# A nanobody against eIF2B alpha, replacement by replacement

The surface at issue lies on translation initiation factor eIF2B subunit alpha from Caenorhabditis elegans. It brings together two helical stretches, a loop and a little of a strand, mixing nonpolar side chains with charged ones.

Target sequence: MVQESIISSFRGKLENDPSKSTSLATVETLLEVLDRSRATTVAEFQNELNQVVAALEKTDYSSTSIRSAADLFTRFTSLAPAALLDQEDFSQVLDLYRQRARSFIKNVRGSRAKISKCARLFFTHHMNILTHSYSKVVLETILDAHKSGYHLHVWVTESQPDASGKLVFEELKKNGVPTTLVLDSCVGYVMERIQAVLVGAEGVMETGGIINKIGTVNVCIIAKSRHVPVYVCAETIKFVREFPLNQADIPQEFKYRTSVIERNNLELEHPDVDYTAPEFLTLIITDVGAMKPEAVGEELIKMYI

Starting nanobody (VHH): QVQLQESGGGLVQAGGSLRLSCTTSGRTFSSYAMSWFRQAPGEEREFVGAISWSGGSTYYADSVKGRFTISRDNAKNTFYLQMNSLKTEDTAVYYCAADTRYYSGEFLDSTEYDYWGQGTQVTVSS

Predicted complex (target, then binder):
């Protein structure tokens, strides 16, 4: 079935690249739908997109991130001059949408380079950095600083249970970055040697807090207790209109796989993510600049106007 | 919503000094990079200087370097411009501006700022 093919493609994007955000995978998948579309009206195309988004939301991935990314994709790609919308040949409208969608995705993909450039301002020579989980943007940022001549030592947590930190450790070692792999329980043990914590985010909340891989809140609490700055590297496509106050407020779709929720198997408190309140974060380094957590709400307003 | 209010403008003789203040409403003053701009009659707005949210980094236009000093007091939600050795060319309406982003590399461009004050007139007589 066409929807099953699209869902398989979406899962493949995320399974083949552990650092790829649900948001980026969503917009790449919607581009595939747009490329295949034979819609003859705006309404027909919107219905086609809505059906695909609904199918993606039934996967084990965050429905909030999927919906938010789909809304941004639609707003950026579907604006067309009124004169063009009057044409009998809707294929010209679809071609304009395809052109805009490719430009949008190119800009989203370029976000990591902008973040790496901005983050360079916060590195010093001979700096000990602690990172948790696998984040492509954090990895790229560290490698950029290393290539720019910074003498870093990177402390990488294992990030159990998925052990994605071992992937970060191997990649940094391959590129000649001095790196130490540590147990997640060793964060307090090593923090006094650390000058900065550098983490990614699965989502940046309207309050300026983050949702990220389980264990992130522990790292950030310990860093705050030792007066170690916490820098979050995140693309603005990861900004979401959510307002959690505590761990219980995290949408279940972020915490647990859909299969866990459907089987009512929530007796095991093995969430995939946690929430870190903005008070434990120093800066969010984004493709539009570095900002205090408190400024995220204003940036979201700009994005959704 | 952030509201900015300048004060401290007025008439001063060339070679004199003047201190401008910019106060903000709300409790998130420490979250904004702050800048001063000025506009002489018939001219475009001109960047004067900027300060990071922490006060650790300051930036000045070449025309004012060494004469003007920018500072902030986050406890009082106040952003200052100390102007020394004033020249008649410094006559302008001075505006404070706030940016929700800490650093974009584009702080010289007035279009990068979300919030503006009403302005305060500074007149330097010879």
């Amino acid at each position: 079935m066409v929807q099953e093919s699209i869902i398989s493609s979406f899962r493949g994007k995320l399974e083949n690249d552990p650092s790829k955000s649900t948001s980026l995978a969503t917009v790449e998948t919607l581009l595939e739908v747009l490329d295949r579309s034979r819609a003859t009206t705006v309404a027909e195309f919107q219905n086609e997109l809505n059906q695909v988004v609904a199918a993606l939301e039934k996967t084990d991935y965050s429905s909030t991130s999927i919906r938010s990314a789909a809304d941004l994709f639609t707003r950026f790609t579907s604006l067309a001059p009124a004169a063009l919308l009057d044409q009998e040949d809707f294929s010209q409208v679809l071609d304009l949408y395809r052109q805009r969608a490719r430009s949008f995705i190119k800009n989203v993909r370029g976000s990591r380079a902008k973040i790496s450039k901005c983050a360079r301002l916060f590195f010093t020579h001979h700096m000990n950095i602690l990172t948790h989980s696998y984040s492509k943007v954090v990895l790229e940022t560290i490698l950029d600083a290393h290539k720019s001549g910074y003498h870093l030592h990177v402390w990488v947590t294992e990030s159990q249970p998925d052990a994605s930190g071992k992937l970060v450790f191997e990649e940094l070692k391959k590129n000649g970055v001095p790196t130490t792999l540590v147990l997640d329980s060793c964060v307090g043990y090593v923090m006094e040697r650390i000058q900065a914590v550098l983490v990614g985010a699965e989502g940046v909340m309207e309050t300026g807090g983050i949702i990220n891989k389980i264990g992130t809140v522990n790292v950030c609490i310990i860093a705050k207790s030792r007066h170690v700055p916490v820098y979050v590297c995140a693309e603005t496509i990861k900004f979401v209109r959510e307002f959690p106050l505590n761990q219980a407020d995290i949408p279940q779709e972020f915490k647990y796989r859909t299969s866990v929720i459907e089987r009512n198997n929530l007796e095991l408190e093995h969430p995939d993510v946690d929430y870190t309140a903005p008070e434990f974060l120093t800066l969010i380094i984004t493709d539009v600049g570095a900002m205090k957590p408190e400024a995220v709400g204003e940036e979201l307003i700009k994005m959704y106007i | 919503q952030v509201q900015l209010q300048e004060s401290g403008g007025g008439l001063v003789q060339a070679g004199g000094s003047l201190r401008l203040s910019c106060t903000t409403s709300g409790r998130t003053f420490s979250s904004y990079a702050m800048s001063w701009f000025r506009q002489a009659p018939g001219e475009e707005r001109e960047f004067v200087g900027a300060i990071s949210w922490s006060g650790g980094s300051t930036y000045y236009a070449d025309s004012v370097k060494g004469r003007f000093t920018i500072s902030r007091d986050n406890a009082k939600n106040t952003f200052y411009l100390q102007m020394n050795s004033l020249k008649t060319e410094d006559t302008a309406v001075y505006y404070c501006a706030a940016d929700t982003r800490y650093y974009s590399g584009e702080f010289l461009d007035s279009t990068e700022y979300d919030y503006w004050g009403q302005g305060t007139q500074v007149t330097v007589s010879s």

Every structure and outcome here is computed, and none rests on a binding measurement. Numbering is sequential along each chain and follows no antibody scheme. Each trial modifies the parent, the best design so far, in its binding loops, CDR1 to CDR3. The model finds no reliable placement for the starting nanobody.

## Trial 1

What happens with W53Y in CDR2, plus T100M and R101N in CDR3? By the model, binding is just as unlikely as before. A smaller ring, a longer nonpolar side chain and a lost positive charge leave the nanobody still without a dependable position, so the start remains the parent.

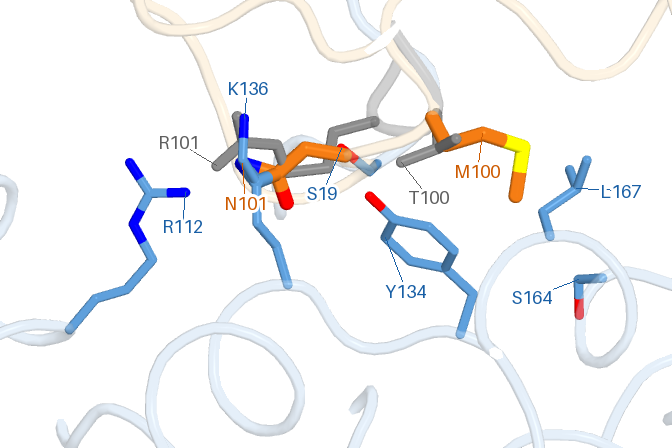
R101N and T100M near target Tyr134 and Lys136, with the parent laid onto the new pose, old side chains gray, new ones orange and target residues blue. In every panel, a dashed line is a polar contact in that particular model; only those that persist from model to model count as bonds in the text.

## Trial 2

How do Y59D in CDR2 and S104P in CDR3 fare? Predicted affinity rises sharply, and both are carried forward. The nanobody now has a defined position: its Asp59 rests against target Leu121, and its Pro104 against target Cys118 and Leu121. Proline offers a nonpolar ring and restricts the backbone, which may shape CDR3 to this helix, though the two replacements cannot be credited separately.

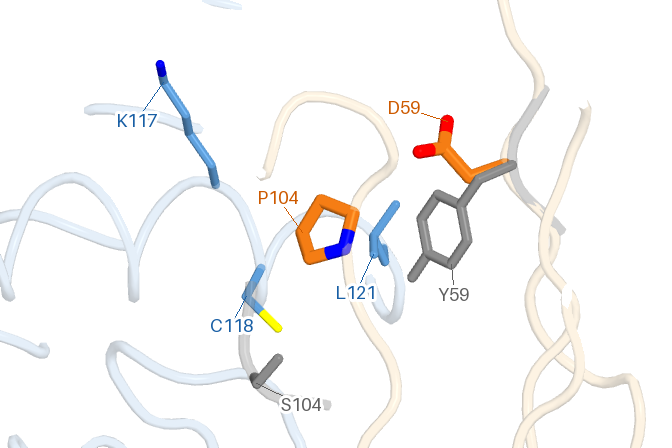
S104P and Y59D beside target Lys117, Cys118 and Leu121, with the parent overlaid on the new pose.

## Trial 3

What follows from M34F in CDR1 with T100Y and P104S? Predicted affinity probably falls, and the parent stays. Binder Tyr100 packs against target Met291 and the adjoining helix, which threonine only grazed, and hydrogen-bonds to target Glu299. However, binder Ser104 lacks proline's contact with target Cys118, and binder Arg101 stops packing against Glu299. Neither side chain at binder position 34 steadily touches the target.

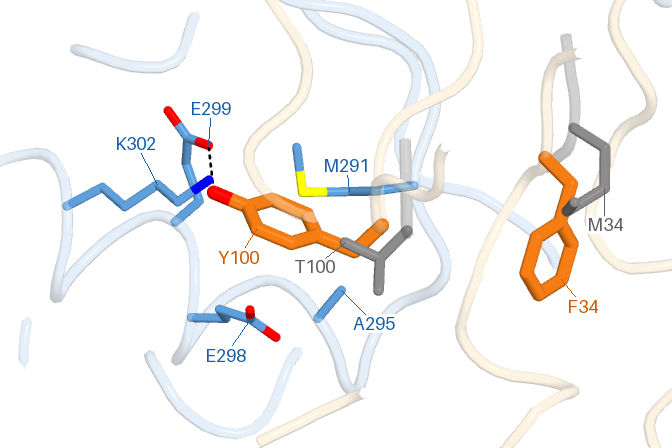
T100Y and M34F, with target Met291, Glu298 and Glu299.

## Trial 4

What if M34F and P104S come with F107W in CDR3? The design is far less likely to bind, by the model. The parent sets Pro104 against target Cys118 and Leu121, and Phe107 against target Lys114. The variant cannot be placed reliably, and no single replacement can be blamed.

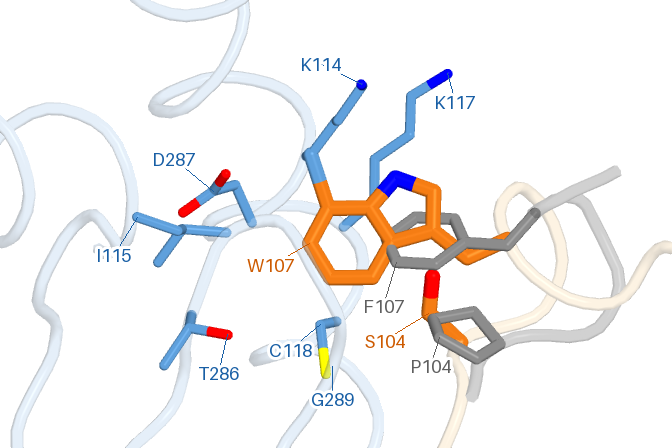
F107W and P104S beside target Lys114, Cys118 and Asp287.

## Trial 5

Where does M34F with P104L lead? Predicted affinity falls steeply, and the defined pose disappears. Leucine is nonpolar, like the patch at target Cys118 and Leu121, so proline's compact shape or rigidity may matter more than greasiness. The accompanying M34F keeps that inference tentative.

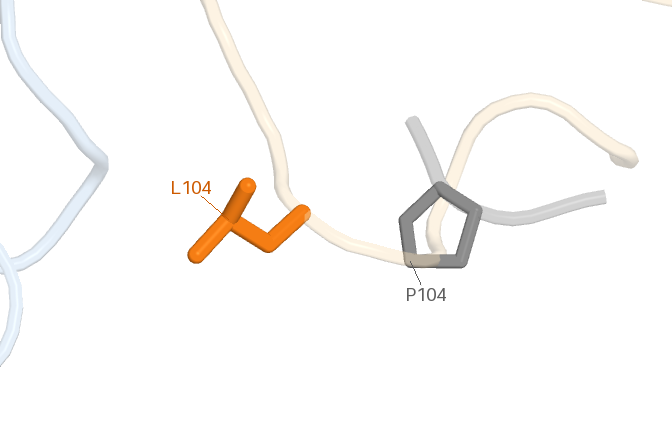
P104L, with the parent overlaid on the new pose.

## Trial 6

And M34F paired with Y103F in CDR3? Predicted affinity rises slightly, making this the new parent. Binder Tyr103 lay against target Val288 and Gly289 and hydrogen-bonded to the Val288 backbone, whereas Phe103 merely brushes target Leu121 and Val288. Binder Asp99 no longer sits close to target Glu299, perhaps easing repulsion, while binder Phe34 makes no lasting contact. Which replacement helps is unclear.

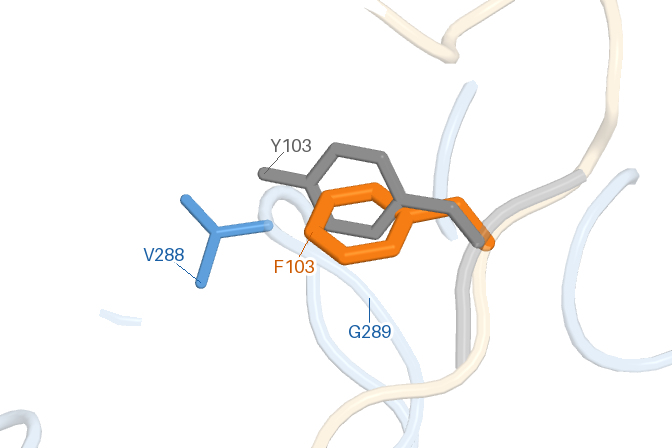
Y103F beside target Val288 and Gly289.

## Trial 7

What do F103Y, P104S and F107Y do together? By the model, binding becomes much less likely. Each adds a hydroxyl where the parent has a nonpolar side chain, including Phe107, which lies along target Lys114 and Lys117. No trustworthy pose remains. Losing proline is a plausible cause, but is not isolated.

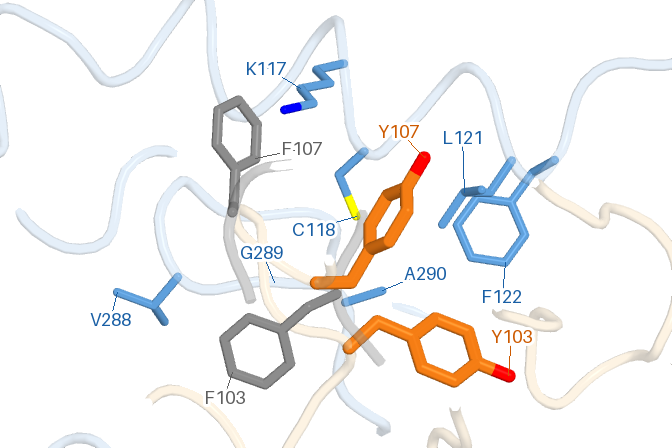
F103Y and F107Y near target Lys117, Leu121 and Val288.

## Trial 8

How does W53K fare on its own? Predicted affinity falls a long way, and the nanobody's position becomes uncertain. The parent's Trp53 nestles against target Phe122, Leu283, Ala290, Met291 and Lys292. A slender, charged lysine presumably cannot cover this largely nonpolar patch as the broad indole ring does.

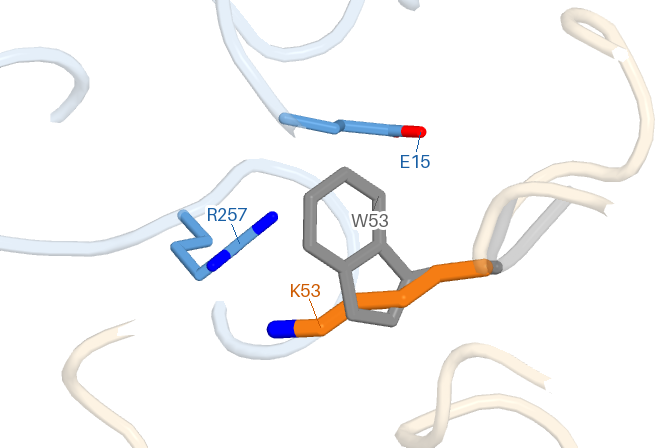
W53K near target Glu15 and Arg257, with the parent overlaid on the new pose.

## Trial 9

What comes of F103Y with P104T? The model rates this design far less likely to bind and gives it no settled position. Threonine has a methyl group to offer target Cys118 and Leu121, but lacks the ring that may hold the parent's CDR3 in shape.

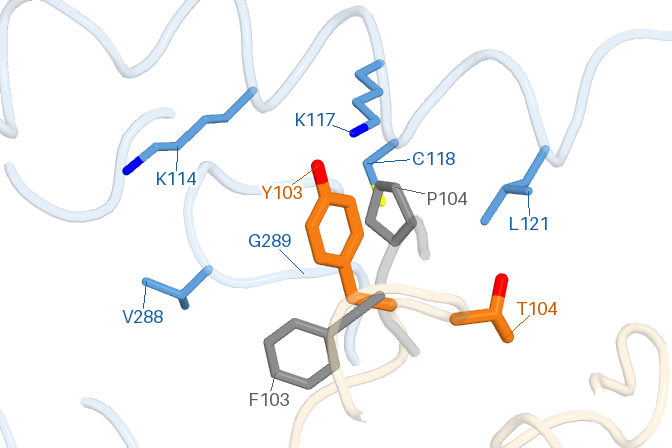
F103Y and P104T beside target Cys118, Leu121 and Val288.

## Trial 10

What about T100I, F103Y and P104S? Predicted affinity falls heavily. The parent's Thr100 only skims target Ala290, Met291 and Ala295. Whatever extra packing isoleucine might offer, this combination, which also removes the proline, yields no dependable pose.

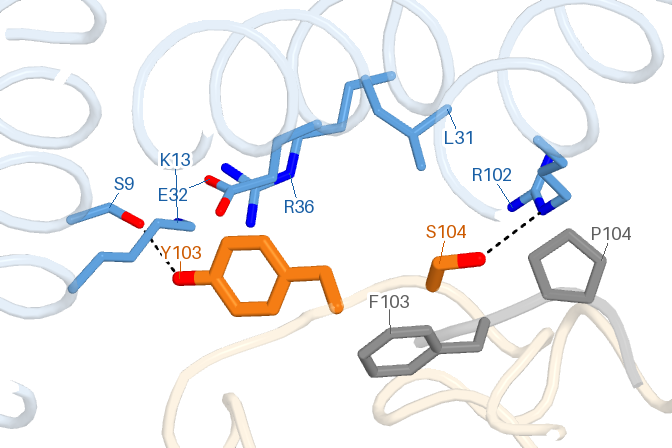
F103Y and P104S near target Lys13, Glu32 and Arg36, with the parent overlaid on the new pose.

## Trial 11

How does the parent respond to F34M, T100R and F107W? Predicted affinity rises, and all three are kept. Binder Arg100 exchanges threonine's light touch for a salt bridge with target Glu298. Where Phe107 met target Lys114 and Lys117, the larger Trp107 spans target Lys114, Cys118, Asp287, Val288 and Gly289. Binder Arg101 also gains contact with Val288, while the restored Met34 stays off the interface.

Charge pairing and wider packing may both contribute. F107W was also present in trial 4, so tryptophan here does not guarantee a gain.

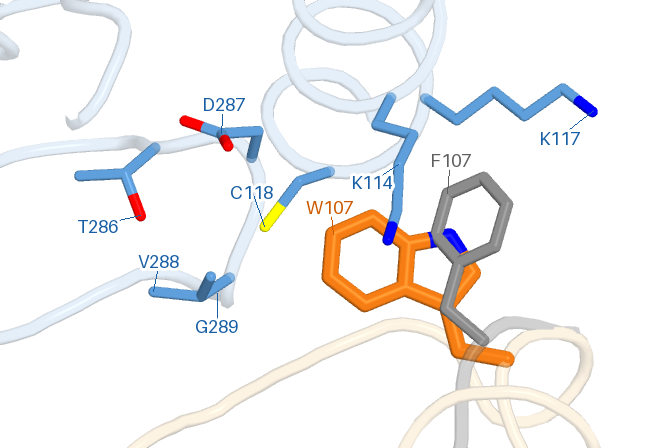
F107W among target Lys114, Cys118, Asp287, Val288 and Gly289.

## Trial 12

What is the effect of G56D in CDR2 with F103Y? Predicted affinity hardly moves, and the parent stays. Binder position 56 has no lasting contact before or after, and either ring at 103 rests on target Gly289. Some contacts elsewhere lapse at little apparent cost, including the salt bridge from binder Glu106 to target Lys117.

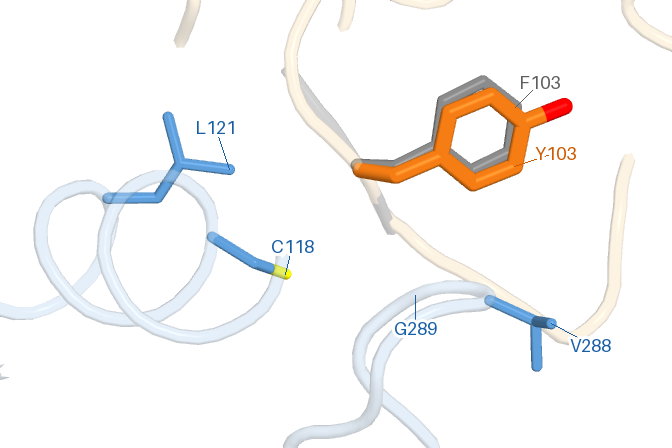
F103Y beside target Cys118, Leu121, Val288 and Gly289.

## Trial 13

What does E106Q in CDR3 do alone? The design is about as likely to bind as the parent, by the model, and is not kept. Neutral glutamine gives up both the salt bridge and the packing with target Lys117. That pairing seems to contribute little, perhaps because water competes for both charges.

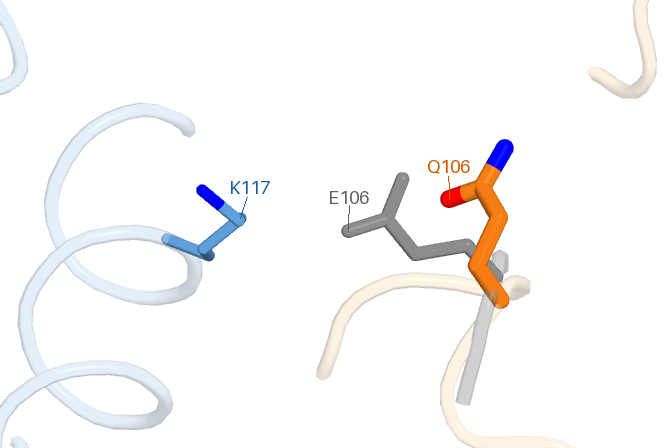
E106Q beside target Lys117.

## Trial 14

Where do S54Y in CDR2 and Y102F in CDR3 take us? Predicted affinity falls sharply, leaving no reliable pose. The parent's Ser54 makes no steady contact, but its Tyr102 lies against target Leu121 and Phe122 and forms a backbone-to-backbone hydrogen bond with target Ala290. Phenylalanine could in principle do the same, so these contacts do not explain the loss.

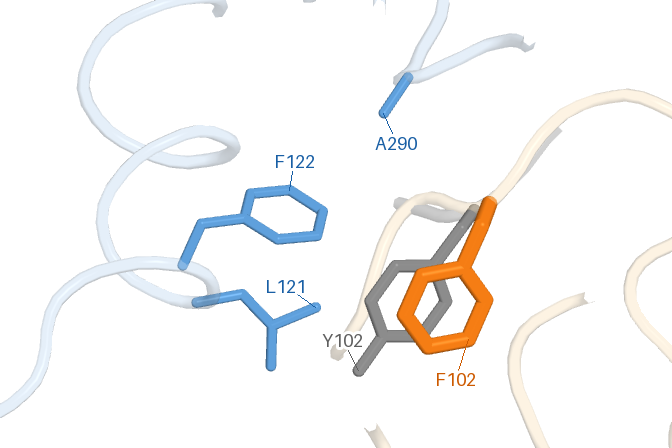
Y102F beside target Leu121, Phe122 and Ala290.

## Trial 15

What happens with F103Y by itself? Predicted affinity is essentially unchanged, and the parent stays. Both rings lie on target Gly289, although a few other contacts lapse, such as binder Ser57 with target Phe122. The hydroxyl seems unimportant in this parent, which strengthens the suspicion that losing proline hurt trials 7, 9 and 10.

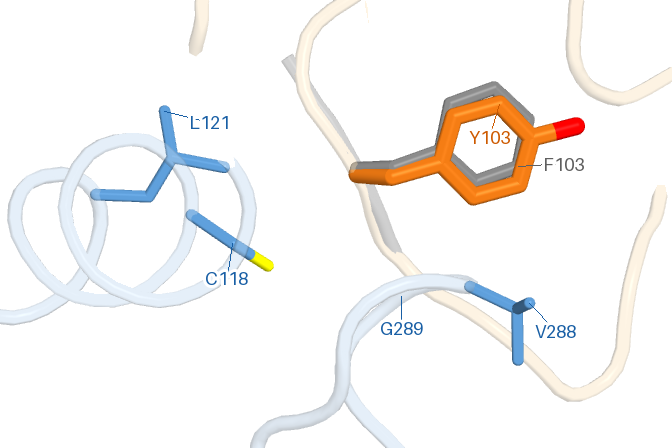
F103Y near target Leu121, Val288 and Gly289.

## Trial 16

How does S31D in CDR1 fare with S54Y? The design is slightly more likely to bind, by the model, and becomes the parent. Neither serine touched the target steadily. Now binder Asp31 forms a salt bridge with target Lys292, and binder Tyr54 hydrogen-bonds to the same lysine. Repulsion between Asp31 and nearby target Glu294 may limit the gain. Since Tyr54 is tolerated here, Y102F becomes the likelier cause of the loss in trial 14.

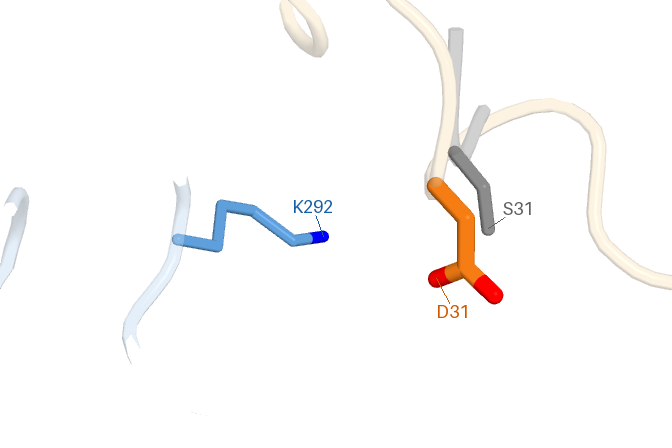
S31D beside target Lys292.

## What this surface asks of a binder

The best design comes from trial 16 and carries S31D, S54Y, Y59D, T100R, Y103F, S104P and F107W. Its predicted affinity is far above that of the start, and its interface is modelled with confidence.

Final sequence: QVQLQESGGGLVQAGGSLRLSCTTSGRTFSDYAMSWFRQAPGEEREFVGAISWYGGSTDYADSVKGRFTISRDNAKNTFYLQMNSLKTEDTAVYYCAADRRYFPGEWLDSTEYDYWGQGTQVTVSS

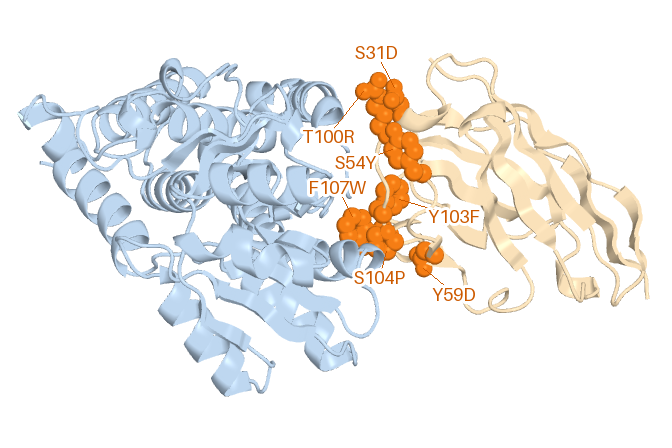
The whole final complex, target pale blue and binder pale orange, with side chains that differ from the start as orange spheres.

The predictions favor a largely nonpolar center. Binder Trp53 spreads a broad ring over target Phe122 and Met291, and is the clearest requirement shown by a single replacement. Compact, rigid Pro104 meets target Cys118 and Leu121, Tyr102 combines aromatic packing with a backbone bond to target Ala290, and bulky Trp107 reaches from the target's helix to its loop. Support for those three comes from combined replacements.

Around that center, the favored design pairs opposite charges: binder Arg100, Arg101, Asp114 and Asp31 with target Glu298, Glu299, Lys302 and Lys292, respectively. Binder position 103 accepts phenylalanine or tyrosine, and position 106 can do without its charge. The predictions argue against lysine at binder position 53, against serine, threonine or leucine in place of Pro104 and, more tentatively, against removing the hydroxyl of Tyr102.